Target, a lipocalin family protein from Flavobacterium: MKKFSMMLVAFVTLGLSSCSSDDDSSSNTTASIVGKWEYLQEGEIVNGIETLTPYNHTTGCSKDYIEFKTNATFEDVWYDNTATGCVSDIDSGTWTQNGTAITSSYSGQTPQTGEILIINETSLKIKQVDTSEGVTKTYVTLFKRI

Starting design, a 73-residue minibinder: ARIEYRDGNGRVYVEFDDGFEARAIFDPDSGRYKIDLSYRDRDTGYEFRRSYNDIPYWVYRMIMRRVIKAYEQ

Predicted structure:
């Protein structure tokens, strides 16, 4: 069993007064999905509990990402480390958006509608549901803008 | 190391040096995918098996990515 230990010294920097009213004046939820988004965390929601783990990028290669383009296409890019070095696995398709619903399909494949849970200038979190095997499977991916 | 096979029936077979296998089958009539995962630890005898029998491409792609990433060198 491997544990990702993030025992930061955060408690040494405490002594904060209270929560500030508007301390993180983060961008509103109208930020655009267009751009490149690096995979950061992925996981599932089971019985209302979300469990995310760090995304497993290929060591020694570029980081995986998805790019949504203004021409309503996307590219989903993985990197693999082969005997001859890093190669990319790129698949593409189309997307549309209606509010928090994003509908996408890889070329020649059935469309899928996901839900945007978080979007701002730095973060994108998407929930996707599959019911194809008689049970509901709910997947969540967290990205950061690059 | 990863070994990948493709045959004329649209099957993709991926085998890892540690005995992990992933077999993927595409059904062109339904547009659906099947994945069979198996792993056996020679030292402990631990065995893992999981099947995805009727999944769309976006699920198939996500699962195969996770498999490849977990065992890639």
């Amino acid at each position: 069993m491997k544990k990702f230990s993030m025992m930061l010294v955060a408690f040494v920097t405490l002594g904060l007064s209270s929560c500030s009213s508007d301390d993180d004046s983060s961008s509103n939820t109208t930020a655009s999905i267009v751009g490149k988004w690096e995979y950061l965390q992925e996981g599932e929601i089971v019985n209302g509990i979300e469990t995310l783990t760090p995304y497993n990028h290929t060591t020694g290669c570029s980081k995986d990402y998805i790019e949504f383009k203004t021409n309503a296409t996307f590219e989903d890019v993985w990197y693999d480390n082969t005997a001859t070095g890093c190669v990319s696995d790129i698949d593409s398709g189309t997307w549309t958006q209606n509010g928090t619903a994003i509908t996408s399909s890889y070329s020649g494949q059935t469309p899928q509608t996901g839900e945007i849970l978080i979007i701002n200038e730095t973060s994108l979190k998407i929930k996707q549901v599959d019911t194809s095997e008689g049970v509901t499977k709910t997947y969540v991916t967290l990205f950061k803008r690059i | 190391a990863r070994i990948e096979y493709r045959d004329g029936n649209g099957r993709v077979y991926v085998e890892f040096d540690d005995g992990f296998e992933a077999r993927a089958i595409f059904d062109p009539d339904s547009g659906r995918y099947k994945i069979d995962l198996s792993y056996r630890d020679r030292d402990t005898g631990y065995e893992f098996r999981r099947s995805y029998n009727d999944i769309p491409y976006w699920v198939y792609r996500m699962i195969m990515r996770r498999v490849i990433k977990a065992y890639e060198q």

The site spans the target's strands and neighbouring loops, where acidic residues such as Glu42, Asp64 and Asp76 lie among the aromatics Tyr55, Trp78, Tyr106 and Tyr139. The binder faces it mainly with its helix and the preceding loop. All structures and outcomes here are computed, and none comes from an experiment. Each variant is compared with its parent, the best design up to that point.

## Variant 1

W58F + K69R is predicted to leave the stability of the complex about the same. In the binder's helix, Phe58 retains the tryptophan's packing against target Gln112, Gln128 and Tyr139, but not against Tyr106, Val129 or Asp130. Arg69 preserves the lysine's salt bridge to target Asp64 and adds one to Asp80. Both changes conserve the side chain's character, which may explain the tolerance.

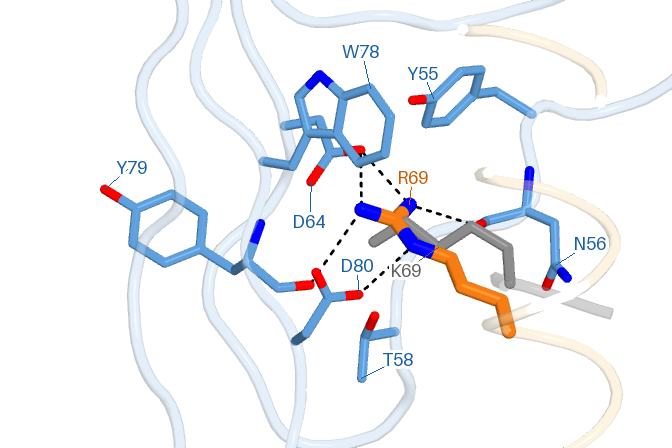
K69R beside target Asn56, Thr58, Asp64 and Asp80, with the old side chain gray, the new one orange and target residues blue. These views use one predicted model apiece and draw its polar contacts as dashes; some don't hold up in repeat predictions, and the text doesn't count them.

## Variant 2

For M62R + K69R, no appreciable shift in stability is predicted. Binder Arg62 rests on target Tyr139, as methionine does, and adds hydrogen bonds to Thr141 and nearby backbone. Arg69 again bridges target Asp64 and Asp80. However, binder Arg2, Arg65 and Arg66 each give up a salt bridge, possibly cancelling the gains.

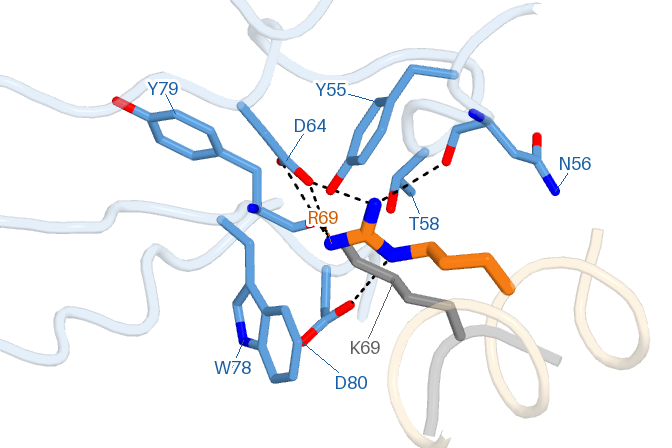
K69R with target Asn56, Thr58, Asp64, Tyr79 and Asp80.

## Variant 3

R2D + I55L is predicted neither to stabilize nor to destabilize the complex. Reversing the charge in the binder's first strand removes a salt bridge to target Asp80, which therefore seems dispensable. In the binder's loop, Leu55 lies against target Glu133 just as isoleucine does.

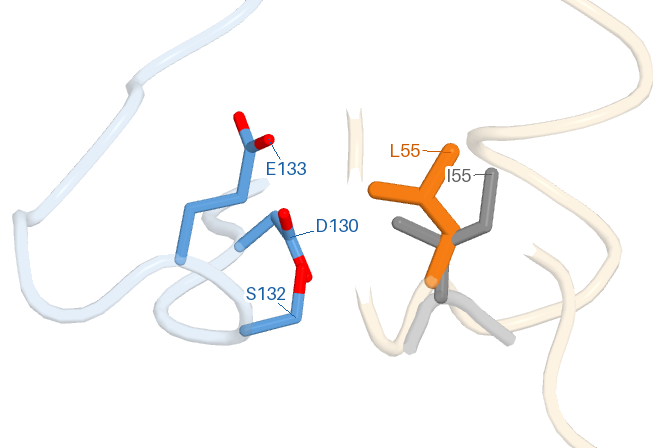
I55L near target Asp130, Ser132 and Glu133.

## Variant 4

R66Y + K69L is predicted to destabilize the complex severely. In the parent's helix, Arg66 pairs with target Glu42 and Glu44, while Lys69 pairs with Asp64 and hydrogen-bonds to Thr58 and the Tyr79 backbone. The variant cannot be placed reliably on the target. Removing these positive charges from an acidic surface is a plausible cause, although the two changes cannot be separated.

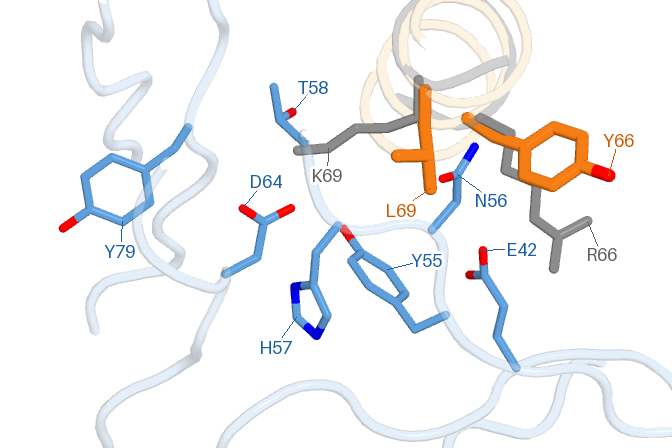
K69L and R66Y laid onto the parent's pose, with target Glu42, Thr58, Asp64 and Tyr79.

## Variant 5

With R2K + R61V, predicted stability is essentially unchanged. Binder Lys2 lets go of target Asp80. In the helix, Arg61 forms salt bridges with target Asp76, Asp89 and Asp91, whereas Val61 only grazes Asp91. Binder Arg65 switches from target Glu42 to Asp76, which may compensate for this apparently large loss.

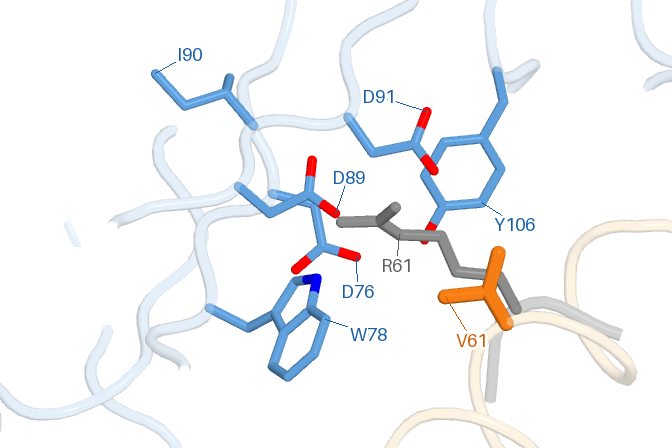
R61V facing target Asp76, Trp78, Asp89, Asp91 and Tyr106.

## Variant 6

W58R + R61H is predicted to destabilize the complex. Of the broad target patch covered by binder Trp58, arginine reaches only Tyr106 and Gln128. His61 hydrogen-bonds to target Asp91 but lacks the arginine's salt bridges. Since valine is tolerated at binder position 61, the missing aromatic ring at 58 is the likelier cause.

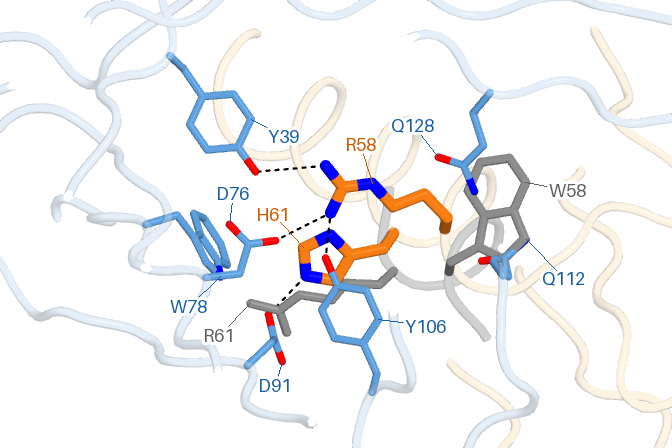
W58R and R61H with target Asp76, Asp91, Tyr106, Gln112 and Gln128.

## Variant 7

A22I + R50E is predicted to stabilize the complex. Both changes lie in binder strands, and neither new residue makes a persistent target contact. Arg50 sits close to target Lys137, so glutamate probably relieves repulsion between like charges. Ile22 might also improve the binder's own packing, and neither effect is isolated. This variant becomes the parent.

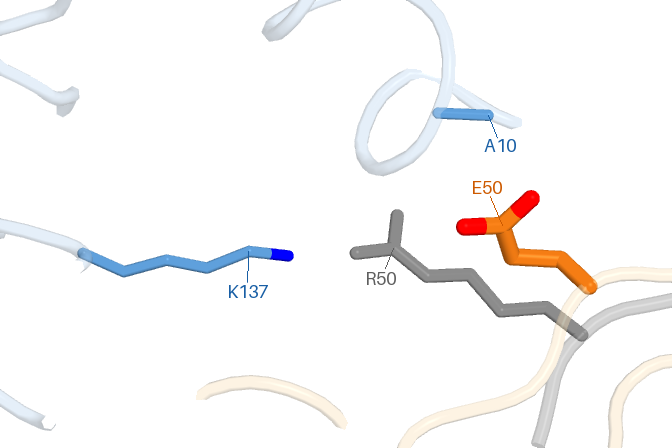
R50E with target Ala10 and Lys137.

## Variant 8

Y39K + R65N is predicted to destabilize the complex strongly. In the parent, helix residue Arg65 bridges target Glu42 and Asp76 while lying against target Tyr39, Tyr55 and Trp78. The shorter, neutral asparagine keeps Tyr55 and Trp78 but loses the salt bridges. The strand change at binder position 39 also removes packing on target Phe4. The binder shifts, and either loss could contribute.

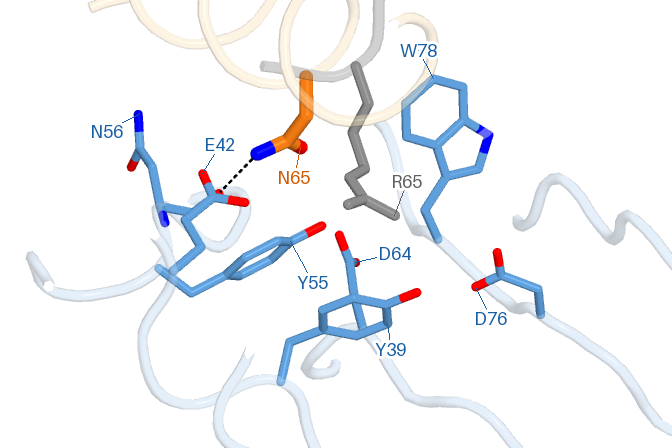
R65N among target Tyr39, Glu42, Tyr55, Asp76 and Trp78.

## Variant 9

Destabilization is predicted for E47D + W58L. Binder position 47, in a strand, has no lasting target contact with either side chain. Leu58 still meets target Tyr106, Gln112 and Gln128, but no longer Val129, Asp130 or Tyr139. Hydrophobicity alone seems insufficient: tryptophan and phenylalanine both reach Tyr139, whereas leucine and arginine do not.

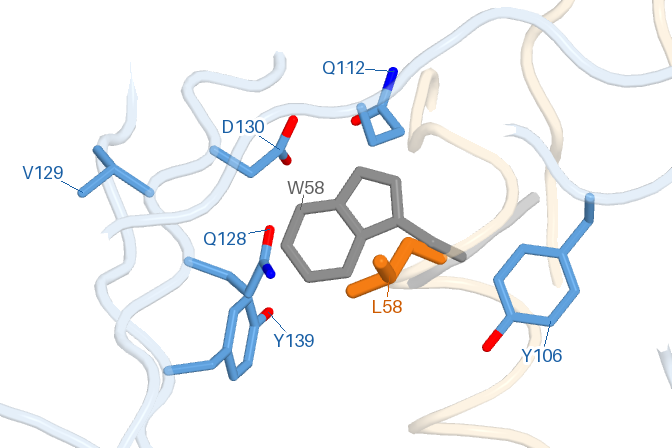
W58L with target Tyr106, Gln112, Gln128, Asp130 and Tyr139.

## Variant 10

Y33N + R65T is predicted to destabilize the complex. Binder Asn33, in a strand, loses the tyrosine's hydrogen bond to target Gln109. Thr65 retains only packing on target Trp78, and the binder moves from its earlier position. Together with variant 8, this suggests that binder position 65 needs length and positive charge, though both variants carry a second change.

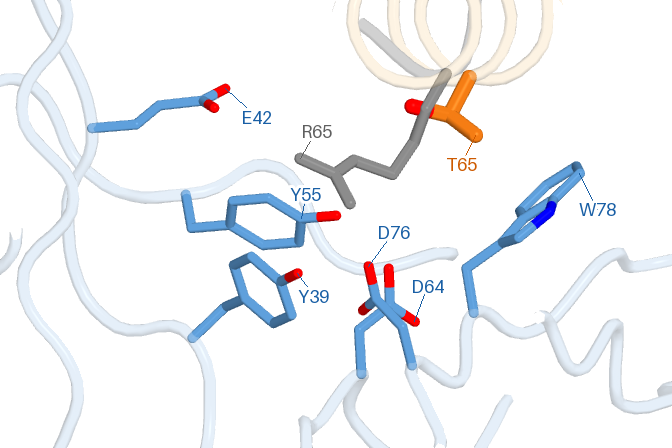
R65T with target Glu42, Tyr55, Asp76 and Trp78.

## Variant 11

I25T + S38N has little effect on the predicted stability of the complex. Neither binder strand position engages the target consistently, before or after the change, which fits the neutral result.

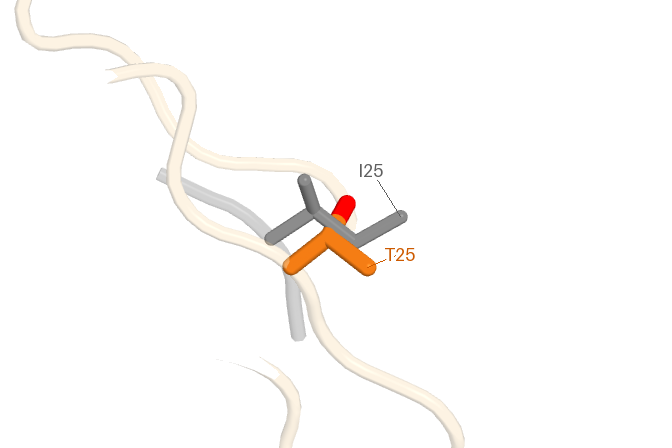
I25T, with no target residue close enough to be drawn.

## Variant 12

A large destabilization is predicted for I55S + K69P. The parent's Ile55 only brushes target Asp130 and Ser132, whereas Lys69 is held by Asp64, Thr58 and the Tyr79 backbone. No dependable binding position emerges for the variant. Proline is the likelier cause, since it removes the charged group and can also distort the binder's helix.

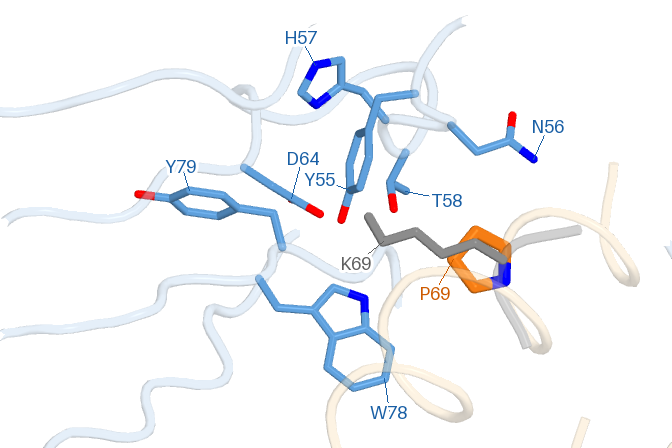
K69P laid onto the parent's pose, with target Asn56, Thr58, Asp64 and Tyr79.

## Variant 13

L37V + K69V is predicted to destabilize the complex greatly. Again, the binder's placement is uncertain. Its strand residue Leu37 has no regular target contact in the parent, although it could matter for folding. Valine at binder position 69 can neither pair with target Asp64 nor donate side-chain hydrogen bonds, which offers the more direct explanation.

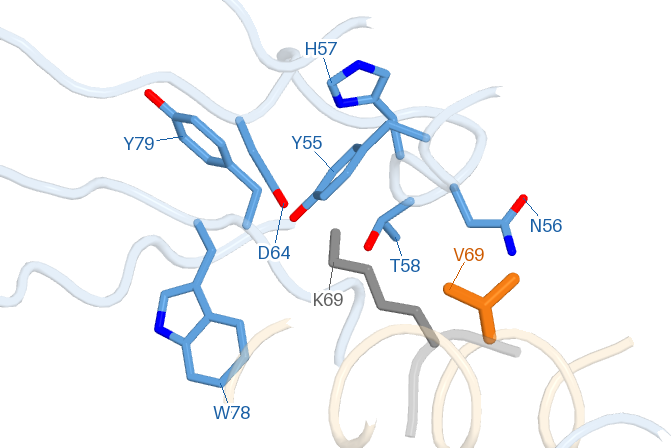
K69V with target Asn56, Thr58, Asp64, Trp78 and Tyr79.

## Variant 14

For N53S + R61P, the prediction is severe destabilization. In the parent, loop residue Asn53 contacts target Glu133, and Arg61 pairs with Asp76 and Asp91. The variant yields no trustworthy arrangement of the two chains. Because valine is tolerated at binder position 61, disruption of the helix by proline is a better explanation than lost charge alone.

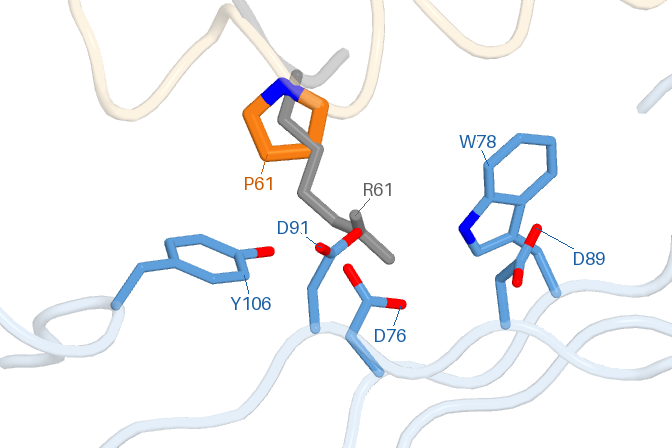
R61P with target Asp76, Asp89, Asp91 and Tyr106.

## Variant 15

F48Y + R66S is predicted to leave the complex about as stable as before. Binder strand residue 48 moves from Phe4 to Met7 within the target's N-terminal helix. Ser66 gives up the salt bridges to target Glu42 and Glu44 and only skims Ala10. These bridges appear expendable, which points toward K69L in variant 4, although serine and tyrosine need not behave alike.

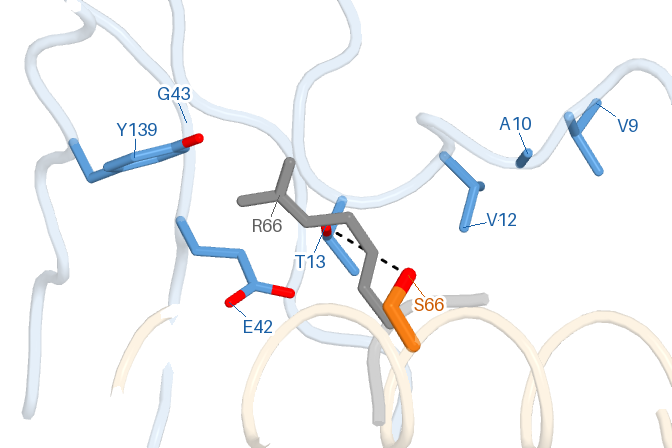
R66S with target Ala10, Glu42 and Tyr139.

## Variant 16

K69Y + A70Q is predicted to destabilize the complex substantially. Binder Tyr69 lies against target Asn56 but loses the lysine's bonds to Asp64, Thr58 and Tyr79. Neighbouring Gln70 makes only glancing contact with target Met6 and Met7, and the binder shifts. Even a large side chain with a hydroxyl group seems unable to replace the positive charge.

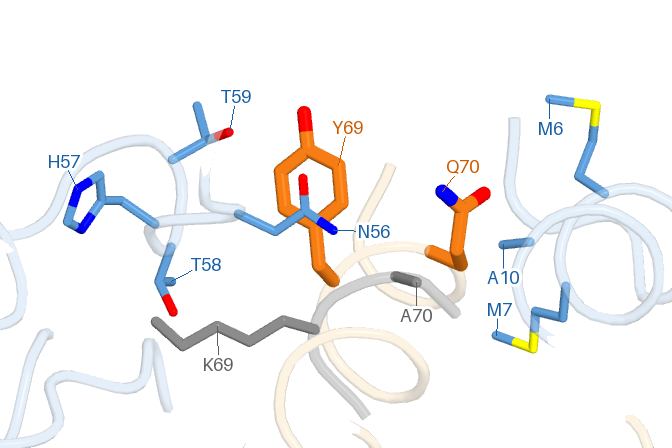
K69Y and A70Q with target Met6, Met7, Asn56 and Thr58.

## Variant 17

Y13H + Y71M is predicted to stabilize the complex. Binder position 13, in a strand, remains out of steady contact with the target. Near the end of the binder's helix, Tyr71 packs against target Lys3, whereas Met71 packs against Phe4, plausibly a better match for a flexible, nonpolar side chain. Binder Ile68 and Lys69 gain packing on target Trp78 and Tyr55, respectively, while Arg61 loses its bridge to Asp91. Neither change is tested alone, and both are carried forward.

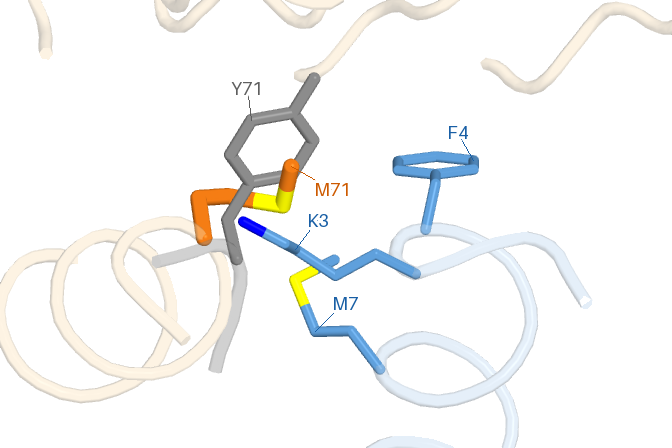
Y71M beside target Lys3, Phe4 and Met7.

## Final design

Variant 17 is the best overall and combines Y13H + A22I + R50E + Y71M. Its complex is predicted to be far more stable than that of the starting design, and its interface is modelled with confidence.

Final sequence: ARIEYRDGNGRVHVEFDDGFEIRAIFDPDSGRYKIDLSYRDRDTGYEFRESYNDIPYWVYRMIMRRVIKAMEQ

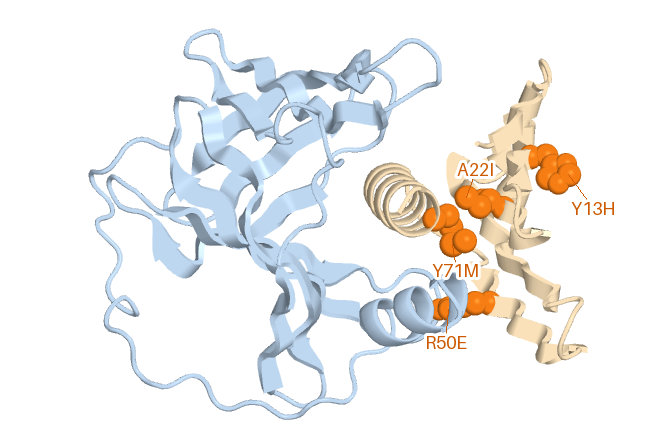
The whole final complex, with the target pale blue, the binder pale orange and side chains that differ from the start as orange spheres.

## What the predictions favor

The predictions favor an intact binder helix with positions 58, 65 and 69 carrying the interface, although this is inferred from paired changes. Position 69 calls for lysine or arginine to reach target Asp64, Thr58 and the Tyr79 backbone. Position 65 favors arginine, which can lie against target Tyr55 and Trp78 with its charge near acidic residues. Position 58 favors tryptophan or phenylalanine, spanning target Gln112, Gln128 and Tyr139.

At the edges, the favored design has glutamate at binder position 50, removing a positive charge near target Lys137, and methionine at 71, against target Phe4. The salt bridges from binder positions 2, 61 and 66 appear individually dispensable, and additional polar contacts do not guarantee a predicted gain.

The binder changes to avoid are uncharged residues at 69, short neutral ones at 65, nonaromatic ones at 58, and proline within the helix.